The target is a MerR family transcriptional regulator from Bacillales: MTYHFEIGWCSMRYRLCELPELLEIPRTTIRNWLTIFHEFIPTVHQGKSVFYDQHAVSVLKRIRFLREHLYSHSTIKEILLEEGYETVVITSVI

The starting binder is a nanobody, numbered sequentially along its chain: QVQLVESGGGLVQPGRSLRLSCAASGYSSSAYLDAWYRQAPGKQRELVASIHRSGYTGYADSVKGRFTISRDNGKNTVYLQMNSLKPEDTAVYYCNVDDSDYWGQGTQVTVSS

Modelled complex:
Amino acid sequence: MTYHFEIGWCSMRYRLCELPELLEIPRTTIRNWLTIFHEFIPTVHQGKSVFYDQHAVSVLKRIRFLREHLYSHSTIKEILLEEGYETVVITSVI
Amino acid sequence: QVQLVESGGGLVQPGRSLRLSCAASGYSSSAYLDAWYRQAPGKQRELVASIHRSGYTGYADSVKGRFTISRDNGKNTVYLQMNSLKPEDTAVYYCNVDDSDYWGQGTQVTVSS
Repeated sequence: MTYHFEIGWCSMRYRLCELPELLEIPRTTIRNWLTIFHEFIPTVHQGKSVFYDQHAVSVLKRIRFLREHLYSHSTIKEILLEEGYETVVITSVI
Repeated sequence: QVQLVESGGGLVQPGRSLRLSCAASGYSSSAYLDAWYRQAPGKQRELVASIHRSGYTGYADSVKGRFTISRDNGKNTVYLQMNSLKPEDTAVYYCNVDDSDYWGQGTQVTVSS
């Protein structure tokens, strides 16, 4: 389920099945990126369901942009760090 | 107002080299991501090479090992070194700075015997 809120309300959340149309990226590609870039992509667990918030969507959009500009996966990780994207492992511990 | 001036193009024989330059003025130099594109007659503009402010580069498969993108941060200038030129490299070359909507006139590269 997705919904839109004004400033001060909760962020929209997406299921994996909603991401391909939202991002215009094939589902198999998104699944691959969720694995490769897991340290940059937070998940929200609610019961048995996994959701992706606006931060996750923004990271995936940035990965798409960098792939379109011909960067490898390993280089994209370095670029994301350089651009100031936080890792979820570091954020979770700290 | 941003002004982009591409230069260094010309008519060369296959196997020769050219070095393109792109000078940007009226633009605050963030150098976040700069790129070279090219457009042959009747074809869509295609990305050739990109360079991130961190120094990382990306290249289209068709030019890997032959072309090198670089930047002089002090001069706000982007370069494309093109070695081992082939007839299929014939195009108008355009630079783009910071993924902007600004485009210059481009510089013609023609590779022909």

The target's site comprises helical residues R62, F65, L66, E68, H69, T75, E78, I79, E82 and E83, plus loop residues L70 and Y71. All structures and effects on binding here come from computation, not experiment. Each round mutates the binder, starting from the best design so far and compared with it.

Is Y32L predicted to favour binding? Binder Y32, in CDR1, rests against target E83. The prediction is neutral, and the starting design stays. Leucine only grazes target R62 and E83, so the tyrosine's contact seems to contribute little.

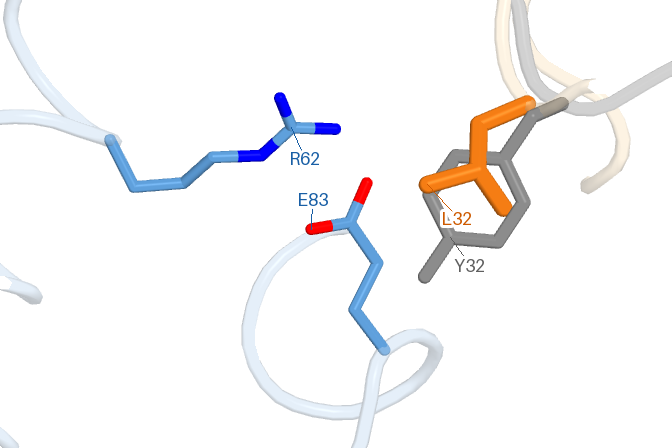
Y32L beside target R62 and E83, with the old side chain gray, the new one orange and target residues blue. The close-ups each come from a single predicted structure, whose polar contacts are dashed; some don't hold up in repeat predictions, and the text doesn't count them.

Would one expect S50I to bind less well? In CDR2, S50 hydrogen-bonds to target Y71 and the backbone of H69. Yes, far weaker binding is predicted, and the mutation is dropped. The model cannot place this variant reliably. Isoleucine lacks the hydroxyl and probably crowds a tight spot.

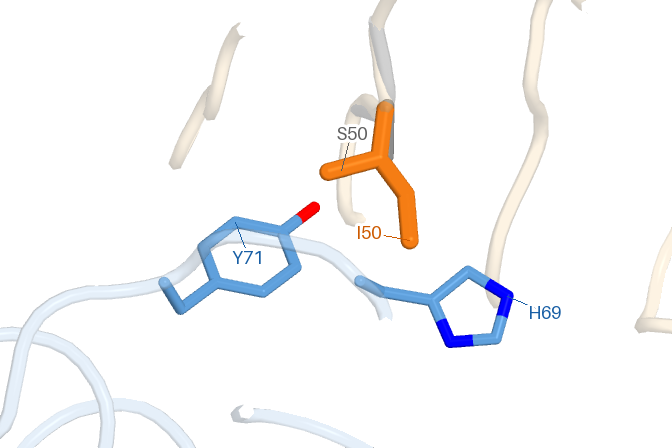
S50I laid onto the earlier pose, with target H69 and Y71.

Would I51F/S54W/T57W/Y59I mature the predicted affinity? In CDR2, the I51 backbone hydrogen-bonds to target Y71, S54 meets E82, and T57 and Y59 brush Y71 and L70 respectively. No, predicted affinity erodes sharply, and the set is discarded. No dependable pose emerges. Three new aromatic side chains may overload the loop, but none can be singled out.

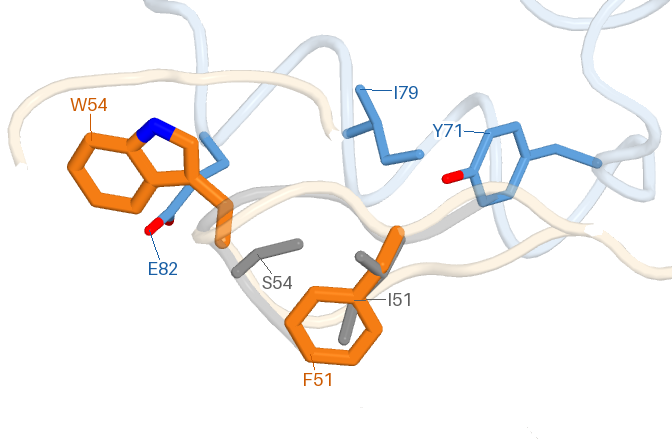
S54W and I51F laid onto the earlier pose, with target Y71, I79 and E82.

Is modelled binding enhanced by T57A? Binder T57 only skims target Y71. No, it is essentially unaltered, so threonine stays. Alanine makes the same faint contact, suggesting that the hydroxyl is dispensable.

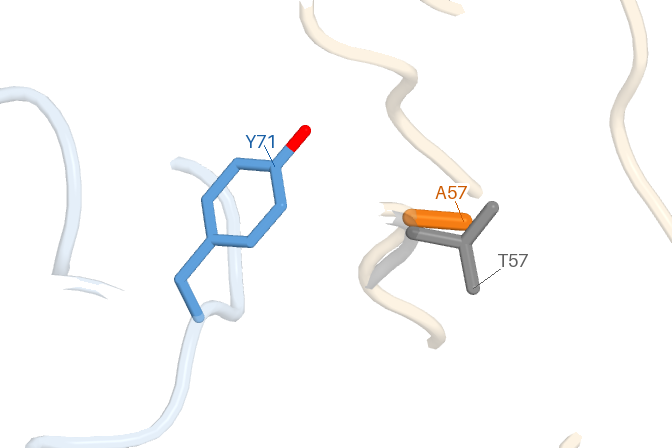
T57A beside target Y71.

What happens to predicted binding if T57P is introduced at that same lightly touching position? It increases, and T57P carries forward. Proline still only skims target Y71, and binder S50 loses its hydrogen bond to that residue, so the contacts do not explain the gain.

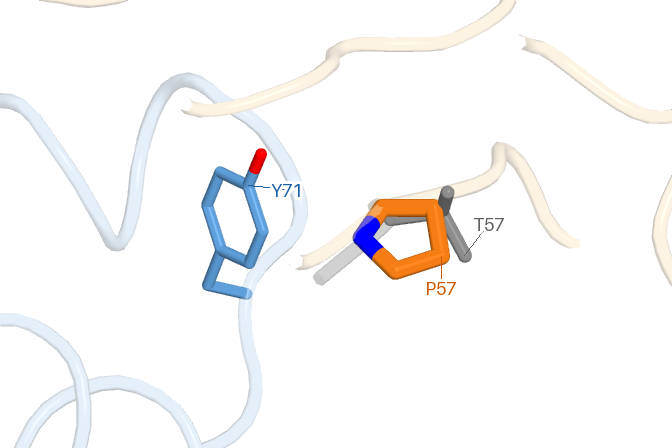
T57P beside target Y71.

Does Y32K/D99Y weaken predicted binding? Binder Y32 lies against target E83, and D99, in CDR3, against F65. No, it looks unaffected, and the pair is not kept. K32 retains the E83 contact and Y99 touches both F65 and H69, with no evident net benefit.

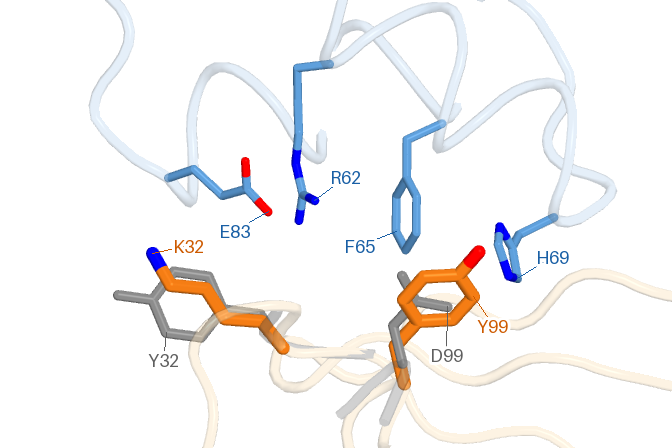
D99Y and Y32K with target R62, F65, H69 and E83.

Is Y32K/D98E a favourable change in the model? Binder Y32 touches target E83, while D98, in CDR3, has no lasting contact. Yes, it is favourable, and both mutations carry forward. K32 stays against E83, and E98 forms a salt bridge with target R62 and leans on F65. Binder A31 loses a backbone hydrogen bond to R62, and D99 leaves F65. Glutamate's extra reach plausibly helps, though neither mutation is tested alone.

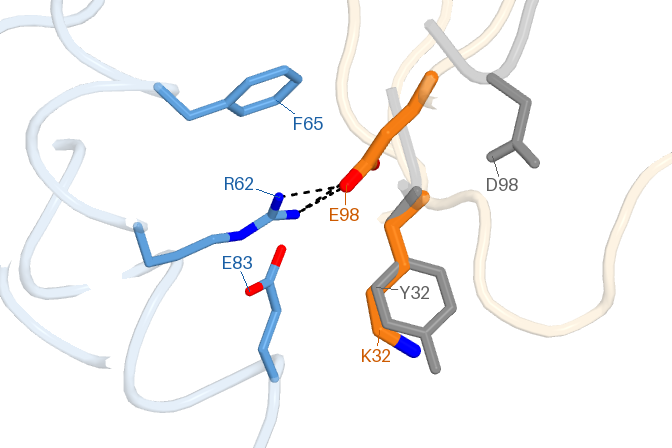
Y32K and D98E with target R62, F65 and E83.

Is L33Y/A35L/H52Y/E98M predicted to bind less well? In CDR1, L33 sits against target H69 and Y71, and A35 grazes H69. H52, in CDR2, touches I79 and hydrogen-bonds to Y71 and E83, while E98 pairs with R62. Yes, weaker binding is predicted, and the set is dropped. Y33 hydrogen-bonds to R62, L35 meets H69, and Y52 keeps both hydrogen bonds. However, M98 loses the salt bridge, and binder K32 leaves E83 for the like-charged R62. These electrostatic costs may outweigh the new contacts.

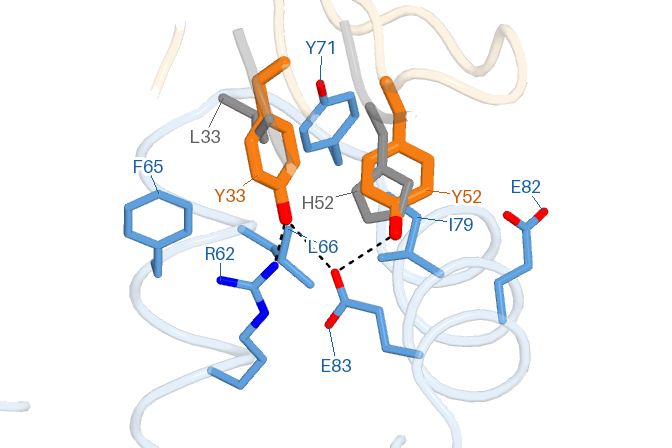
H52Y and L33Y with target R62, F65, L66, Y71, I79, E82 and E83.

Would P57Y/G58F count as affinity maturation in the model? Binder P57 brushes target Y71, and G58 lies lightly over H69, L70 and Y71. No, computed affinity falls steeply, and neither is kept. The pose becomes uncertain, perhaps because two rings cannot fit so close to the target's loop.

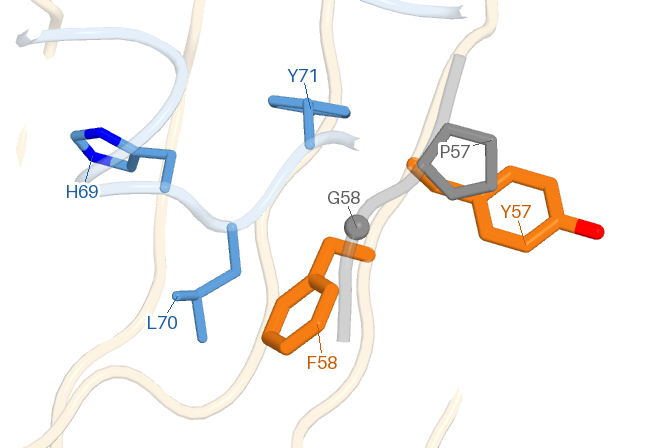
G58F and P57Y with target H69, L70 and Y71.

Does D99V enhance predicted binding? By now binder D99 has no persistent target contact. Yes, it is enhanced, and D99V carries forward. Valine makes no lasting contact either, but binder R53 now settles against target E82. Any benefit seems indirect, since contacts at position 99 do not explain it.

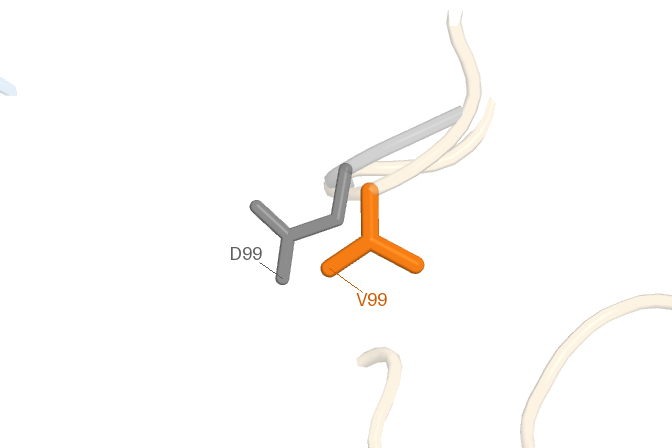
D99V, with no target residue near enough to draw.

How does modelled binding respond to L33K/S50H/H52L/P57S? Binder L33 and S50 meet target H69 and Y71, H52 engages Y71, I79 and E83, and P57 skims Y71. It decreases greatly, and the set is discarded. The nanobody adopts a different pose, with K33 salt-bridging to E83, H50 against Y71 and T75, L52 against I79 and E82, and S57 out of contact. The new bridge apparently cannot replace the hydrogen bonds of S50 and H52.

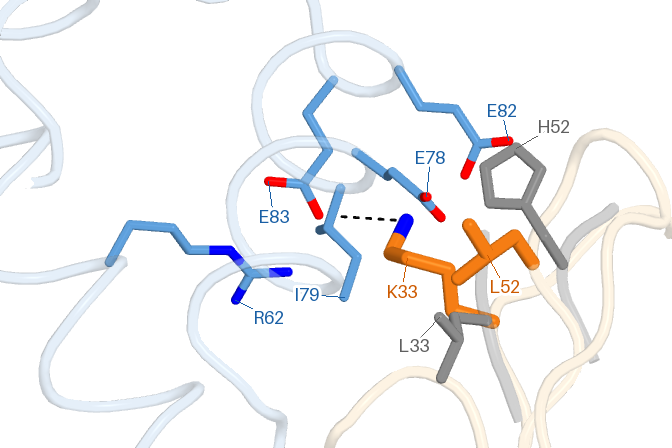
L33K and H52L, with the old binder laid onto the new pose and target R62, E78, I79, E82 and E83 drawn.

Does S50Y/I51W/H52N/R53Y weaken computed binding? Binder S50 hydrogen-bonds to target H69, I51 grazes Y71, H52 bonds to Y71 and E83, and R53 forms a salt bridge with E82. Yes, severely, so none is kept. No trustworthy pose is found. Replacing three polar contact residues while adding bulk probably disrupts the CDR2 fit.

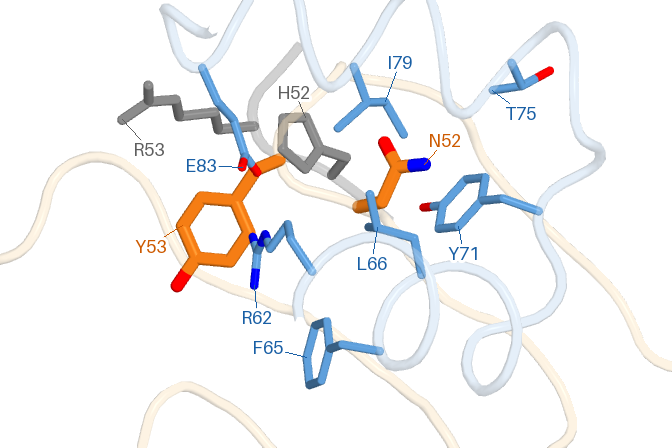
R53Y and H52N laid onto the earlier pose, with target R62, F65, L66, Y71, T75, I79 and E83.

Does the prediction favour S50A/G58L? Binder S50 bonds to the target's H69 backbone and touches Y71, while G58 brushes H69, L70 and Y71. No, it is strongly unfavourable, and the pair is dropped. A50 still touches Y71 but loses the hydrogen bond, and L58 makes no stable contact. The missing hydroxyl, leucine's bulk or both could be responsible.

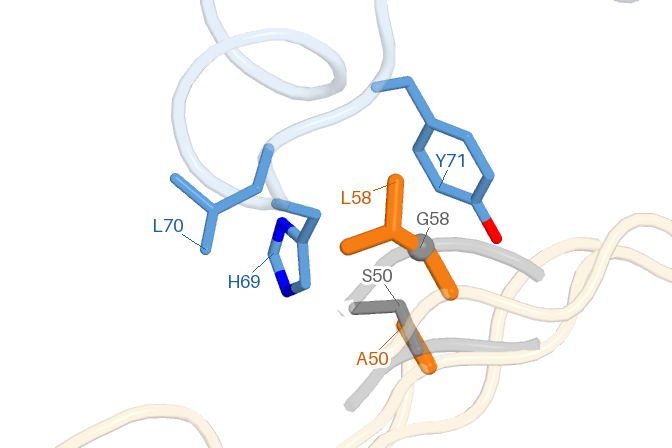
G58L and S50A with target H69, L70 and Y71.

Should K32Q be expected to bind less well? Binder K32 lies against target E83. Yes, weaker binding is expected, and lysine stays. Glutamine keeps that contact, but binder R53 loses its packing and salt bridge with E82. A positive charge may suit this acidic patch, although the earlier neutral result for Y32K/D99Y suggests that context matters.

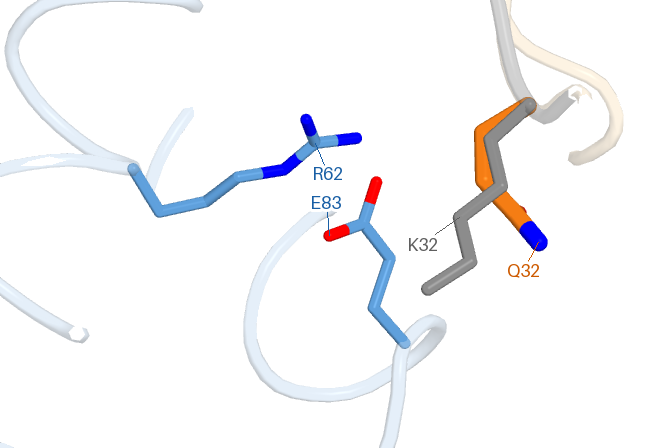
K32Q with target R62 and E83.

Would A31I/Y56L/G58A/V99Y mature the modelled affinity? Binder A31, in CDR1, and V99 have no lasting contacts. Y56, in CDR2, lies along target T75, E78 and I79 and bonds to Y71 through its backbone, while G58 skims the target's loop. Yes, modelled affinity matures, and all four carry forward. I31 remains out of contact, and L56 gives up only I79. A58 nestles against L70 and Y71, and Y99 hydrogen-bonds to R62. A methyl group may fill space at 58 that larger groups overfill, but no mutation can take sole credit.

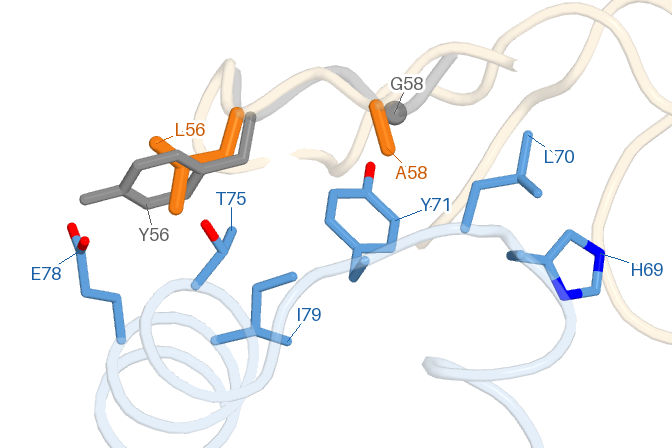
Y56L and G58A with target H69, L70, Y71, T75, E78 and I79.

Is predicted binding enhanced by I51E/R53L? Binder I51 grazes target Y71, and R53 pairs with E82. No, it is greatly diminished, and the pair is discarded. The model finds no reliable placement. Removing a salt bridge while adding negative charge near an acidic helix is a likely cause, and glutamate at 51 may also disturb the nanobody's own packing.

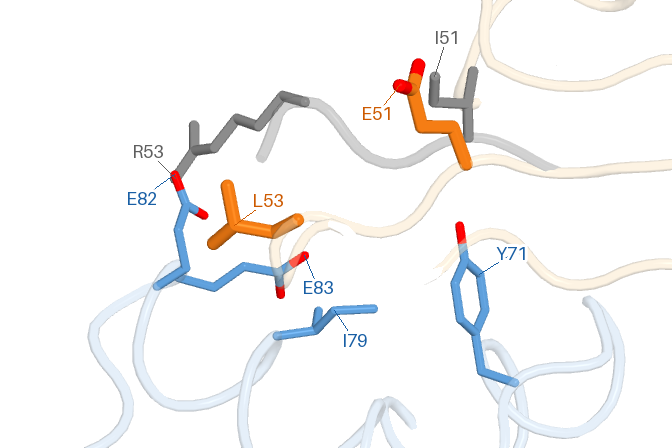
R53L and I51E laid onto the earlier pose, with target Y71, I79, E82 and E83.

What does P57G do to computed binding? Binder P57 just brushes target Y71. Computed binding stays put, and proline remains. Glycine makes the same faint contact, which argues against proline's rigidity being essential in this design.

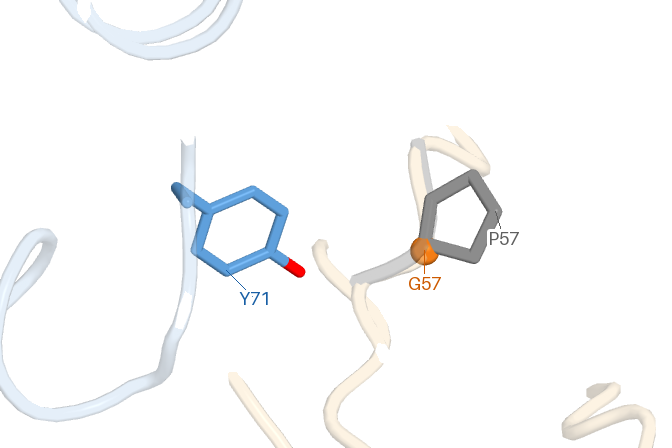
P57G beside target Y71.

Does Y99F weaken predicted binding? Binder Y99 hydrogen-bonds to target R62. No, it looks unaffected, and tyrosine remains. Phenylalanine has no persistent target contact, so that hydrogen bond appears to add little.

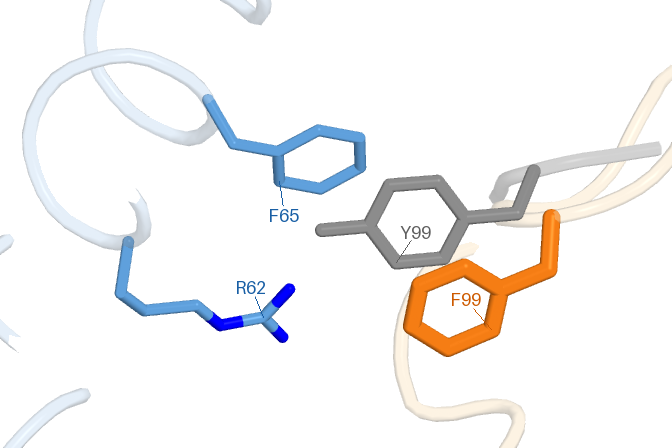
Y99F with target R62 and F65.

The best design overall carries A31I/Y32K/Y56L/T57P/G58A/D98E/D99Y. It has a confidently modelled interface and is predicted to bind far better than the start.

Its sequence is: QVQLVESGGGLVQPGRSLRLSCAASGYSSSIKLDAWYRQAPGKQRELVASIHRSGLPAYADSVKGRFTISRDNGKNTVYLQMNSLKPEDTAVYYCNVEYSDYWGQGTQVTVSS

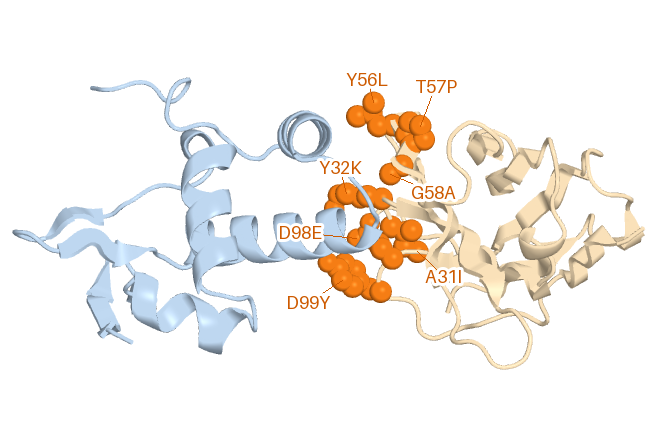
The final complex, with the target pale blue, the binder pale orange and side chains that differ from the start as orange spheres.

The predictions favour a close fit around target H69, L70 and Y71. Binder L33 and framework L47 supply hydrophobic contact, framework Y37 and the small S50 hydrogen-bond to H69, and A58 fits against the loop. The backbones of binder H52 and L56 bond to Y71, while their side chains cover target I79 and T75/E78 respectively.

They also favour complementary charge on either side: binder K32, R53 and the hydrogen-bonding H52 facing target E82 and E83, and binder E98 reaching target R62 and F65. Position 57 accepts several small residues, and 99 takes tyrosine or phenylalanine about equally.

The changes to avoid are replacing S50, putting bulk at 58, crowding CDR2 with aromatics, and removing the charges at 32, 53 or 98. Apart from S50I and K32Q, those warnings rest on combined mutations, so the share due to each position remains uncertain.